Antibody variants against a gammaproteobacterial UPF0250 protein

A methionine on the last strand of the target, UPF0250 protein SAMN02949497_4546 from Gammaproteobacteria, lay where the heavy and light chains of an antibody Fv met. Every structure and effect described here was computed from a prediction of the interface, and none was measured.

Target sequence: MSHASPLQFPCEFPIKAFGLDNGGFTQLVAEIARRHAPGLDDEAVTSRPSKGGKYLSVTLLIQAENQAQLDAIYRDLSACAEVVMAL

Starting design: VH: QVQLVQSGAEVKKPGASVKVSCKGSGYTFTLYRIHWVRQAPGQRLEWIGEIFTASGTAKYNQKFKGRVTLTVDISASTAYMELSSLRSEDTAVYYCARKLFSPILLYLDIWGQGTLVTVSS VL: DVVMTQSPLSLPVTPGEPASISCRSSQSVNADDDGSVFNWYLQKPGQSPQLLIYGIGNRFSGVPDRFSGSGSGTDFTLKISRVEAEDVGVYYCMQEYLETATFGQGTKVEIK

In silico complex, binder last:
Amino acid sequence: MSHASPLQFPCEFPIKAFGLDNGGFTQLVAEIARRHAPGLDDEAVTSRPSKGGKYLSVTLLIQAENQAQLDAIYRDLSACAEVVMAL
Amino acid sequence: QVQLVQSGAEVKKPGASVKVSCKGSGYTFTLYRIHWVRQAPGQRLEWIGEIFTASGTAKYNQKFKGRVTLTVDISASTAYMELSSLRSEDTAVYYCARKLFSPILLYLDIWGQGTLVTVSS
Amino acid sequence: DVVMTQSPLSLPVTPGEPASISCRSSQSVNADDDGSVFNWYLQKPGQSPQLLIYGIGNRFSGVPDRFSGSGSGTDFTLKISRVEAEDVGVYYCMQEYLETATFGQGTKVEIK
């Protein structure tokens, strides 16, 4: 574990990703998350326009089992050029 | 240990270019983004841009667009910042920093040691 | 463009006394709507900046309990409950938006 976690696992954790929607952004973000959280169902994935309307905001409700799982999802999101920001 | 090590100080004349390197070690380089920030003597920190290390896609502060180019060499785990058409006001310490994606929030968790670039005639 | 305004710009303190630094943003911080985030960094003399507080009030690993952050909307505060000699340096607030990041002017904390 590379750093201490304030989270108590297992827990439900929302991950939010922002990017331009070319028609596939929501699916791309969900696929990235499923590499590490294969049980993520479609109902746990929602999207809406960002405040300025330029970007799509995708929210993933992850049933997180440990810090390493969340770290892996964020690392893969960080490596994805279509993801402008993840929270 | 995770670290970012930058190339050494540079002295340049106005109109020249400079290329600063930033080598990451102790972590998987392509899973993090690299930001560039500068600090002129006695001045605030100023964001230059960021680069997605896996794709090479960069974003720039509009102030520097057209004069700055961010690149990566994945095989060397090294990011580069090149600033062209140097002016005396470009004299500054240039930092690279890694962007950590946390389950809570984003932040720049590891910074390079800084590279002094001096532009003088 | 987002403007971050810190107050005071210079803060001489006696060791053991509290310190308080304000930062005002020209644009509201709302991570849910626009992905904006707010952090505090410390640059000690002769060193690179280091992360101090992330997400308004969360202490980064290894940061002492005497540091605390608070705020919302456009107004944010960093407090040091009891300043120690090792706390001297320039404190920067920083706000990141989807396309840009902006630092405040810095607050120089020094021992008087």

Numbering runs sequentially along each chain and follows no antibody scheme. In the starting design, that methionine, target Met85, was covered by heavy-chain Leu106 and light-chain Glu96 and Leu98. The heavy chain also lay along the target helix bearing Tyr74, Arg75 and Ser78, while acidic light-chain residues paired with target Arg48 and Lys54. Each mutant was made from the best design up to that point, called the working design.

Next to the starting design, the heavy-chain Y32Q+E50Y mutant was predicted to bind worse. Heavy-chain Tyr32, in CDR-H1, had hydrogen-bonded to target Arg75, whereas heavy-chain Glu50, in CDR-H2, had no lasting contact with the target. The mutant could not be placed reliably, so its contacts were unknown and neither substitution could be blamed alone. Both were dropped.

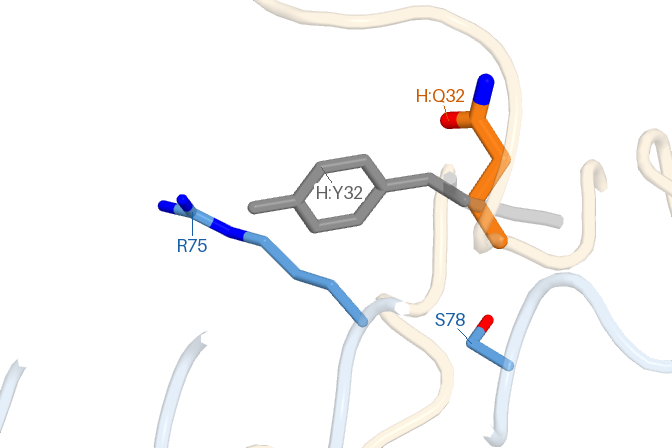
Heavy-chain Y32Q is laid onto the earlier pose near target Arg75 and Ser78, with the old side chain gray, the new one orange and target residues blue. Dashes in these pictures mark polar contacts in a single prediction; the text follows the consensus of the predictions, so the two can differ.

Once heavy-chain F52V+S102F was made, the binder was expected to grip the target far more tightly. In CDR-H2, Phe52 had rested on target Cys80 and Ala81, and the valine lay against Ala79 and Ala81. In CDR-H3, Ser102 had grazed target Tyr74, and the phenylalanine only grazed Tyr74 and Arg75. Heavy-chain Arg33 gained a hydrogen bond to the backbone of target Cys80, and the heavy-chain Phe101 backbone gained one to target Arg75. A smaller residue at position 52 may have let the end of the helix settle closer, though this mutant did not separate the substitutions. It became the working design.

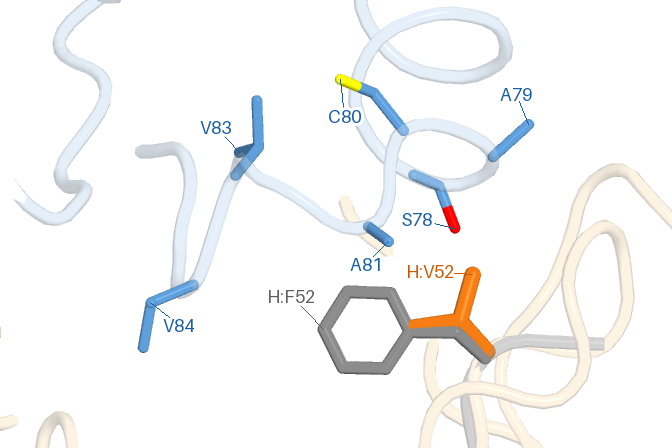
Heavy-chain F52V is shown with target Ser78, Ala79, Cys80 and Ala81.

Upon heavy-chain L106A, the complex was predicted to form more readily. This CDR-H3 leucine had pressed against target Met85 and Leu87, which the alanine only skimmed. Heavy-chain Lys99 now reached target Met85, however, and light-chain Val37 reached target Leu87, while heavy-chain Phe102 met target Ala4. Trimming the leucine apparently made room for its neighbors to cover the strand. The substitution was kept.

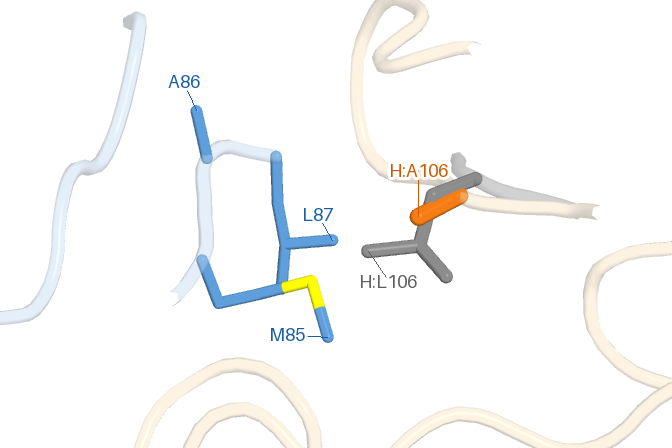
Heavy-chain L106A is shown beside target Met85, Ala86 and Leu87.

Relative to the working design, heavy-chain L31D seemed in the model to strongly disfavor complex formation. The CDR-H1 leucine had lain along target Arg75, its backbone bonded to target Ser78. The aspartate formed a salt bridge with that arginine and a hydrogen bond to target Ser2, but the binder shifted, and heavy-chain Arg33 lost its bonds to the backbone of target Ser78, Cys80 and Val83. The new charge pair probably could not repay that loss. Leucine stayed.

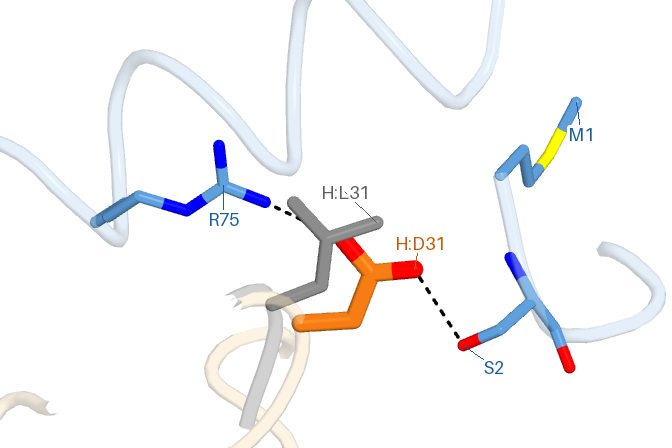
Heavy-chain L31D is shown with target Met1, Ser2 and Arg75, the old binder laid onto the new pose.

When heavy-chain F102S was introduced, the modelled complex was hardly different in strength. The phenylalanine had by now settled on target His3 and Ala4, and the restored serine only brushed target Tyr74, Ala86 and Leu87. The ring thus looked dispensable, which suggested that F52V had supplied most of the earlier paired gain, although L106A had since changed the background. The working design kept its phenylalanine.

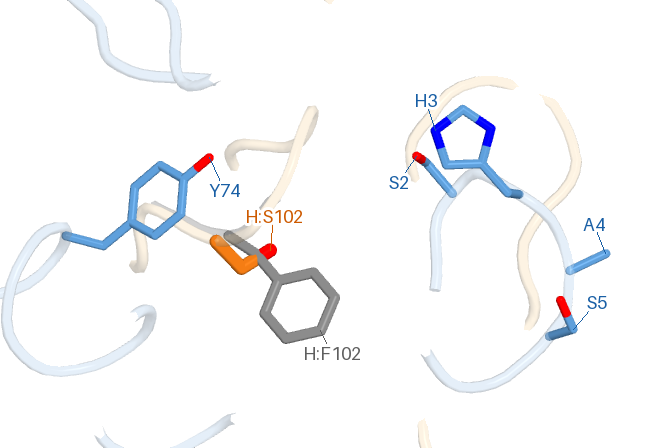
Heavy-chain F102S is shown with target Ser2, His3, Ala4, Ser5 and Tyr74.

Following heavy-chain R33S, the target was predicted to be bound far worse. The CDR-H1 arginine had hydrogen-bonded to the backbone of target Ser78, Cys80, Val83 and Val84. Serine made no persistent contact, and the binder moved, taking heavy-chain Leu31 off target Arg75 and Ser78. The end of a helix exposes carbonyl oxygens that suit a long, positively charged donor, and serine was presumably too short to reach them. Arginine was retained.

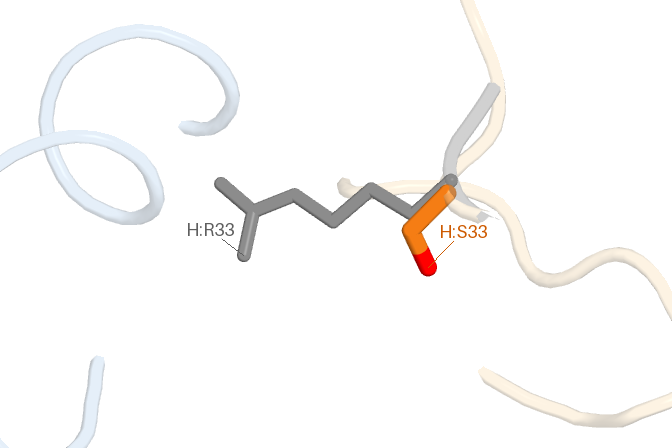
Heavy-chain R33S is shown with the old binder laid onto the new pose and no target residue near enough to draw.

Compared with the working design, the heavy-chain S55I mutant was computed to bind worse. In CDR-H2, the serine had scarcely met target Ala81, and isoleucine packed against it. Farther away, light-chain Asp33 lost its backbone bond to target Lys51, light-chain Leu98 left target Phe18, and heavy-chain Ile104 left target Phe13. The local contact did not explain the result, though added bulk may have disturbed the fit elsewhere. The substitution was discarded.

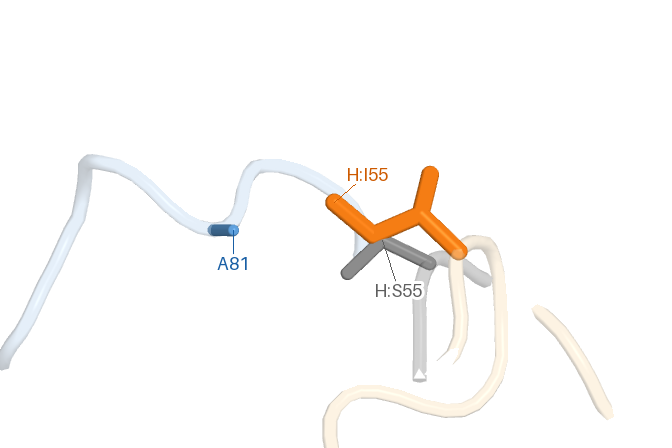
Heavy-chain S55I is shown next to target Ala81.

With heavy-chain Y107T + light-chain L98N in place, the binder was expected to grip about as tightly as before. The CDR-H3 tyrosine had only brushed target His3, and threonine found no stable partner. The CDR-L3 leucine had sat among target Phe18, Tyr55, Val84 and Met85, whereas asparagine hydrogen-bonded to target Lys54 and Tyr55. Polar bonds at the rim of this patch may have offset the lost hydrophobic packing. Neither substitution was carried forward.

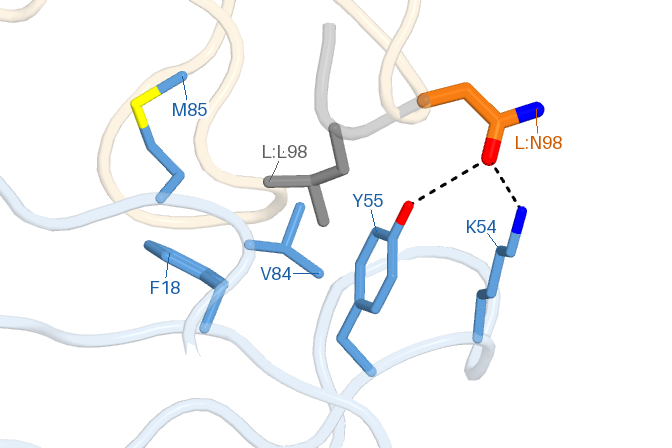
Light-chain L98N is shown among target Phe18, Lys54, Tyr55, Val84 and Met85.

Upon heavy-chain L31S + light-chain F60K, the complex formed about as readily in the prediction. Like leucine, the serine lay against target Arg75 and bonded through its backbone to target Ser78, so a large side chain appeared unnecessary there. Light-chain position 60, in CDR-L2, had no regular contact with the target as either residue. The working design was unchanged.

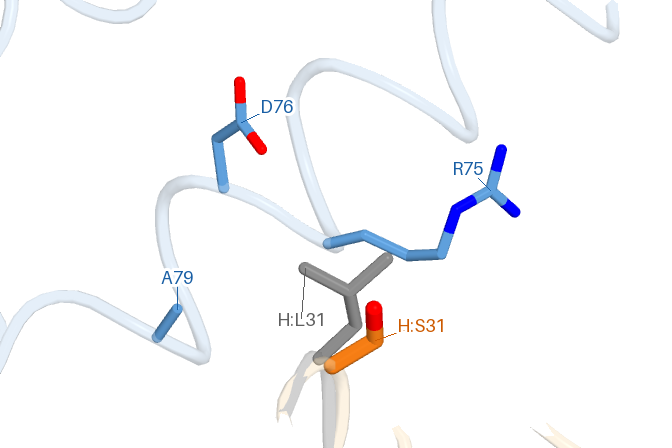
Heavy-chain L31S is shown with target Arg75, Asp76 and Ala79.

Against the working design, heavy-chain I104L seemed to leave predicted complex formation essentially unaffected. Both isomers rested on target Phe13 from CDR-H3, as their similar size and hydrophobicity would suggest. Heavy-chain Phe102 lost its contact with target Ala4 at no evident cost. The substitution was not adopted.

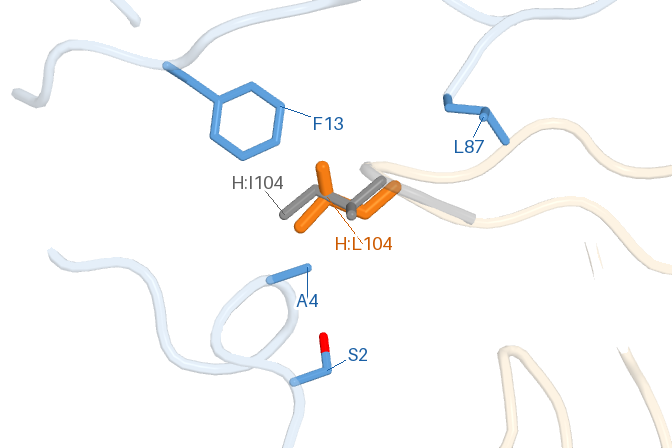
Heavy-chain I104L is shown with target Ser2, Ala4, Phe13 and Leu87.

When heavy-chain I104G was introduced, the computed complex was tighter. Glycine gave up the packing on target Phe13 and only skimmed it, along with target Tyr74 and Leu87, while heavy-chain Phe101 lost contact with target Leu77. These contacts did not account for the gain. Glycine allows backbone angles that isoleucine and leucine disfavor, so it may have eased the loop into a better shape. This mutant became the working design.

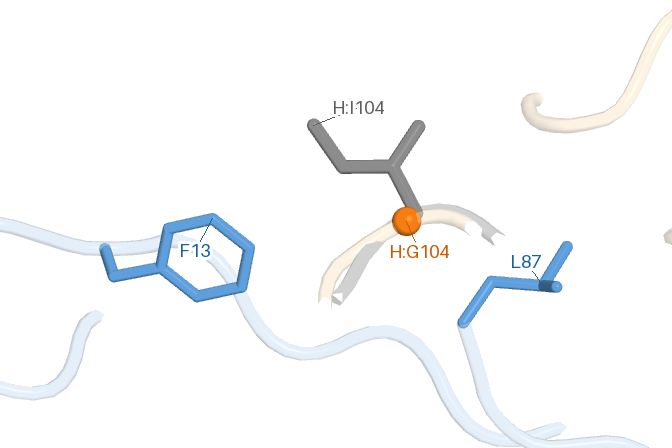
Heavy-chain I104G is shown near target Phe13 and Leu87.

Following heavy-chain V52W + light-chain D33P, the target was expected to be bound far worse. Tryptophan kept the valine's contact with target Ala81 and bonded to the Cys80 backbone, but both it and heavy-chain Ala54 were off target Ala79. In CDR-L1, the aspartate had formed a salt bridge with target Arg48 and a backbone-to-backbone bond with target Lys51. Proline, which has neither a charge nor an amide hydrogen, merely leaned on that arginine, although light-chain Asp32 took over the salt bridge. Either substitution could have done the damage, and both were dropped.

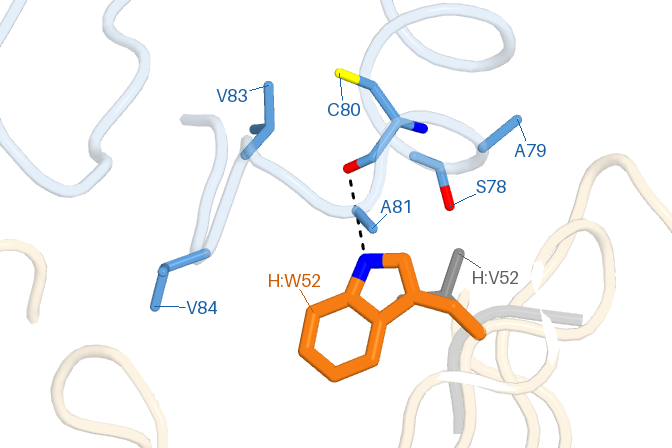
Heavy-chain V52W is shown with target Ser78, Ala79, Cys80 and Ala81.

Next to the working design, the light-chain N58E mutant was predicted to bind about equally well. Neither residue at this CDR-L2 position held a contact with the target, so the added charge probably had little to act on. Asparagine stayed.

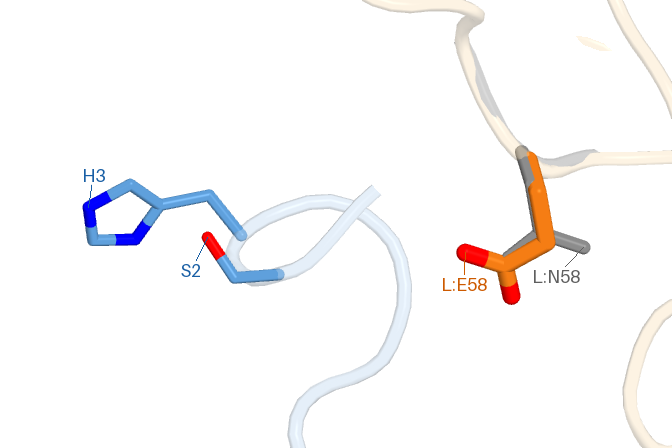
Light-chain N58E is shown with target Ser2 and His3.

Once light-chain R59K was made, the modelled grip was about as tight as that of the working design. The CDR-L2 arginine had grazed target His3, and the shorter lysine kept the charge without a lasting contact. Light-chain Glu99 gained packing against target Lys54, to no apparent benefit. The substitution was left out.

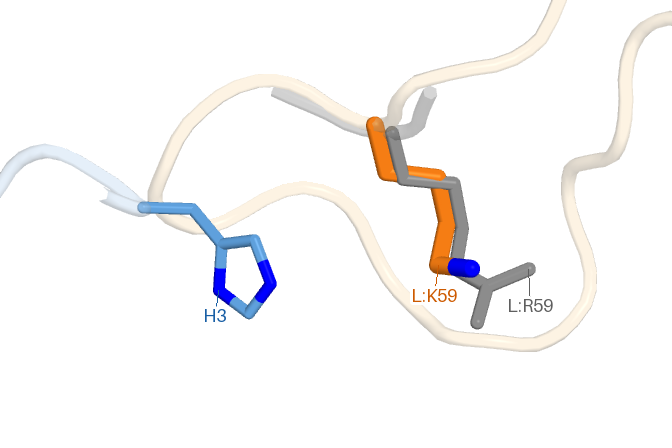
Light-chain R59K is shown beside target His3.

Upon heavy-chain L31S+G104P, the complex was predicted to form less readily. Serine again preserved the leucine's contacts with target Arg75 and Ser78. Where glycine had skimmed target Phe13, Tyr74 and Leu87, proline brushed only Leu87, and the heavy-chain Phe101 backbone lost its bond to target Arg75. Since L31S had been tolerated in another pairing, a stiffened CDR-H3 was the likelier cause, although the proline was not tested alone. Neither substitution was kept.

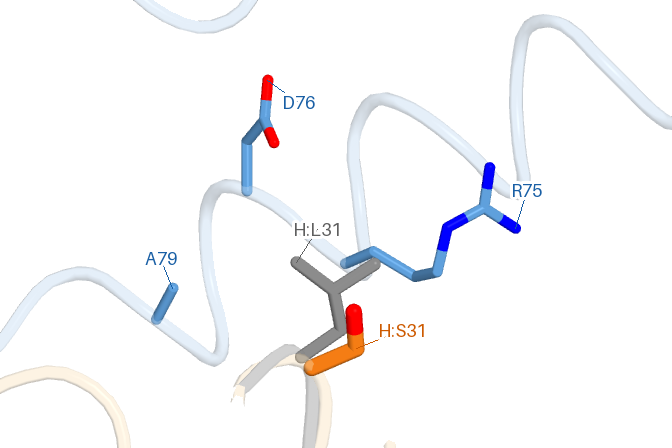
Heavy-chain L31S is shown alongside target Arg75, Asp76 and Ala79.

Relative to the working design, heavy-chain R33F+F101Y was computed to disfavor complex formation severely. Heavy-chain Arg33 had held the target backbone at and beyond the end of the helix, and heavy-chain Phe101, in CDR-H3, had nestled among target Tyr74, Ser78, Met85 and Ala86. No dependable arrangement emerged for the mutant. Phenylalanine cannot supply the arginine's hydrogen bonds, so the result agreed with R33S, while the effect of the added tyrosine hydroxyl remained unknown. The mutant was set aside.

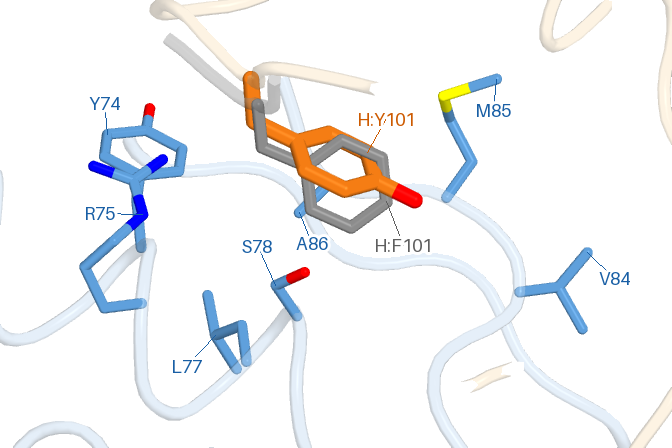
Heavy-chain F101Y is laid onto the earlier pose among target Tyr74, Arg75, Ser78, Met85 and Ala86.

The best design overall carried heavy-chain F52V+S102F+I104G+L106A with an unchanged light chain. It was predicted to bind far better than the starting design, and its interface was modelled with confidence.

Final design: VH: QVQLVQSGAEVKKPGASVKVSCKGSGYTFTLYRIHWVRQAPGQRLEWIGEIVTASGTAKYNQKFKGRVTLTVDISASTAYMELSSLRSEDTAVYYCARKLFFPGLAYLDIWGQGTLVTVSS VL: DVVMTQSPLSLPVTPGEPASISCRSSQSVNADDDGSVFNWYLQKPGQSPQLLIYGIGNRFSGVPDRFSGSGSGTDFTLKISRVEAEDVGVYYCMQEYLETATFGQGTKVEIK

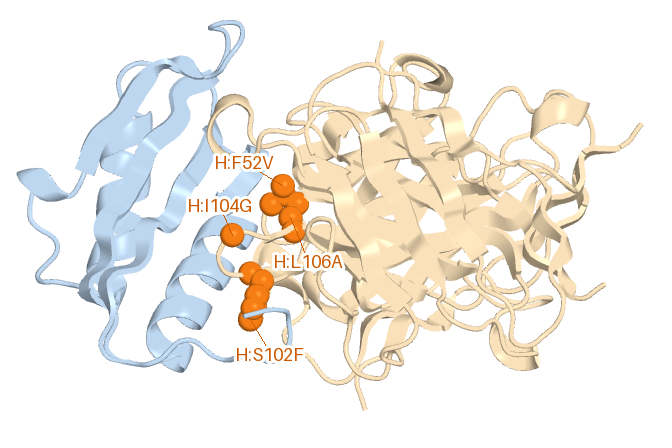
The whole final complex is shown with the target pale blue, the binder pale orange and the side chains that differ from the start as orange spheres.

Above all, the predictions favored an arginine at heavy-chain position 33, bonded to the target backbone at Ser78, Cys80, Val83 and Val84. Beside it, heavy-chain Phe101 and Pro103 supplied nonpolar packing around target Tyr74, though neither was varied alone. The light chain set acidic Asp33 and Glu99 against target Arg48 and Lys54, and its Leu98 covered the patch around target Phe18 and Tyr55, where asparagine was tolerated in a paired mutant. Heavy-chain position 102 and the CDR-L2 positions tested mattered little.

Around these contacts, the predictions favored small heavy-chain residues: valine at 52 and serine at 55 facing the end of the target helix, and glycine at 104 and alanine at 106 facing its strands. Heavy-chain position 31 accepted leucine and apparently serine, but not aspartate, despite its salt bridge. The predictions argued against replacing heavy-chain Arg33 or adding bulk near target Ala81 and, less certainly because they came in paired mutants, against proline at heavy-chain 104 or light-chain 33 and against the heavy-chain Y32Q and E50Y substitutions.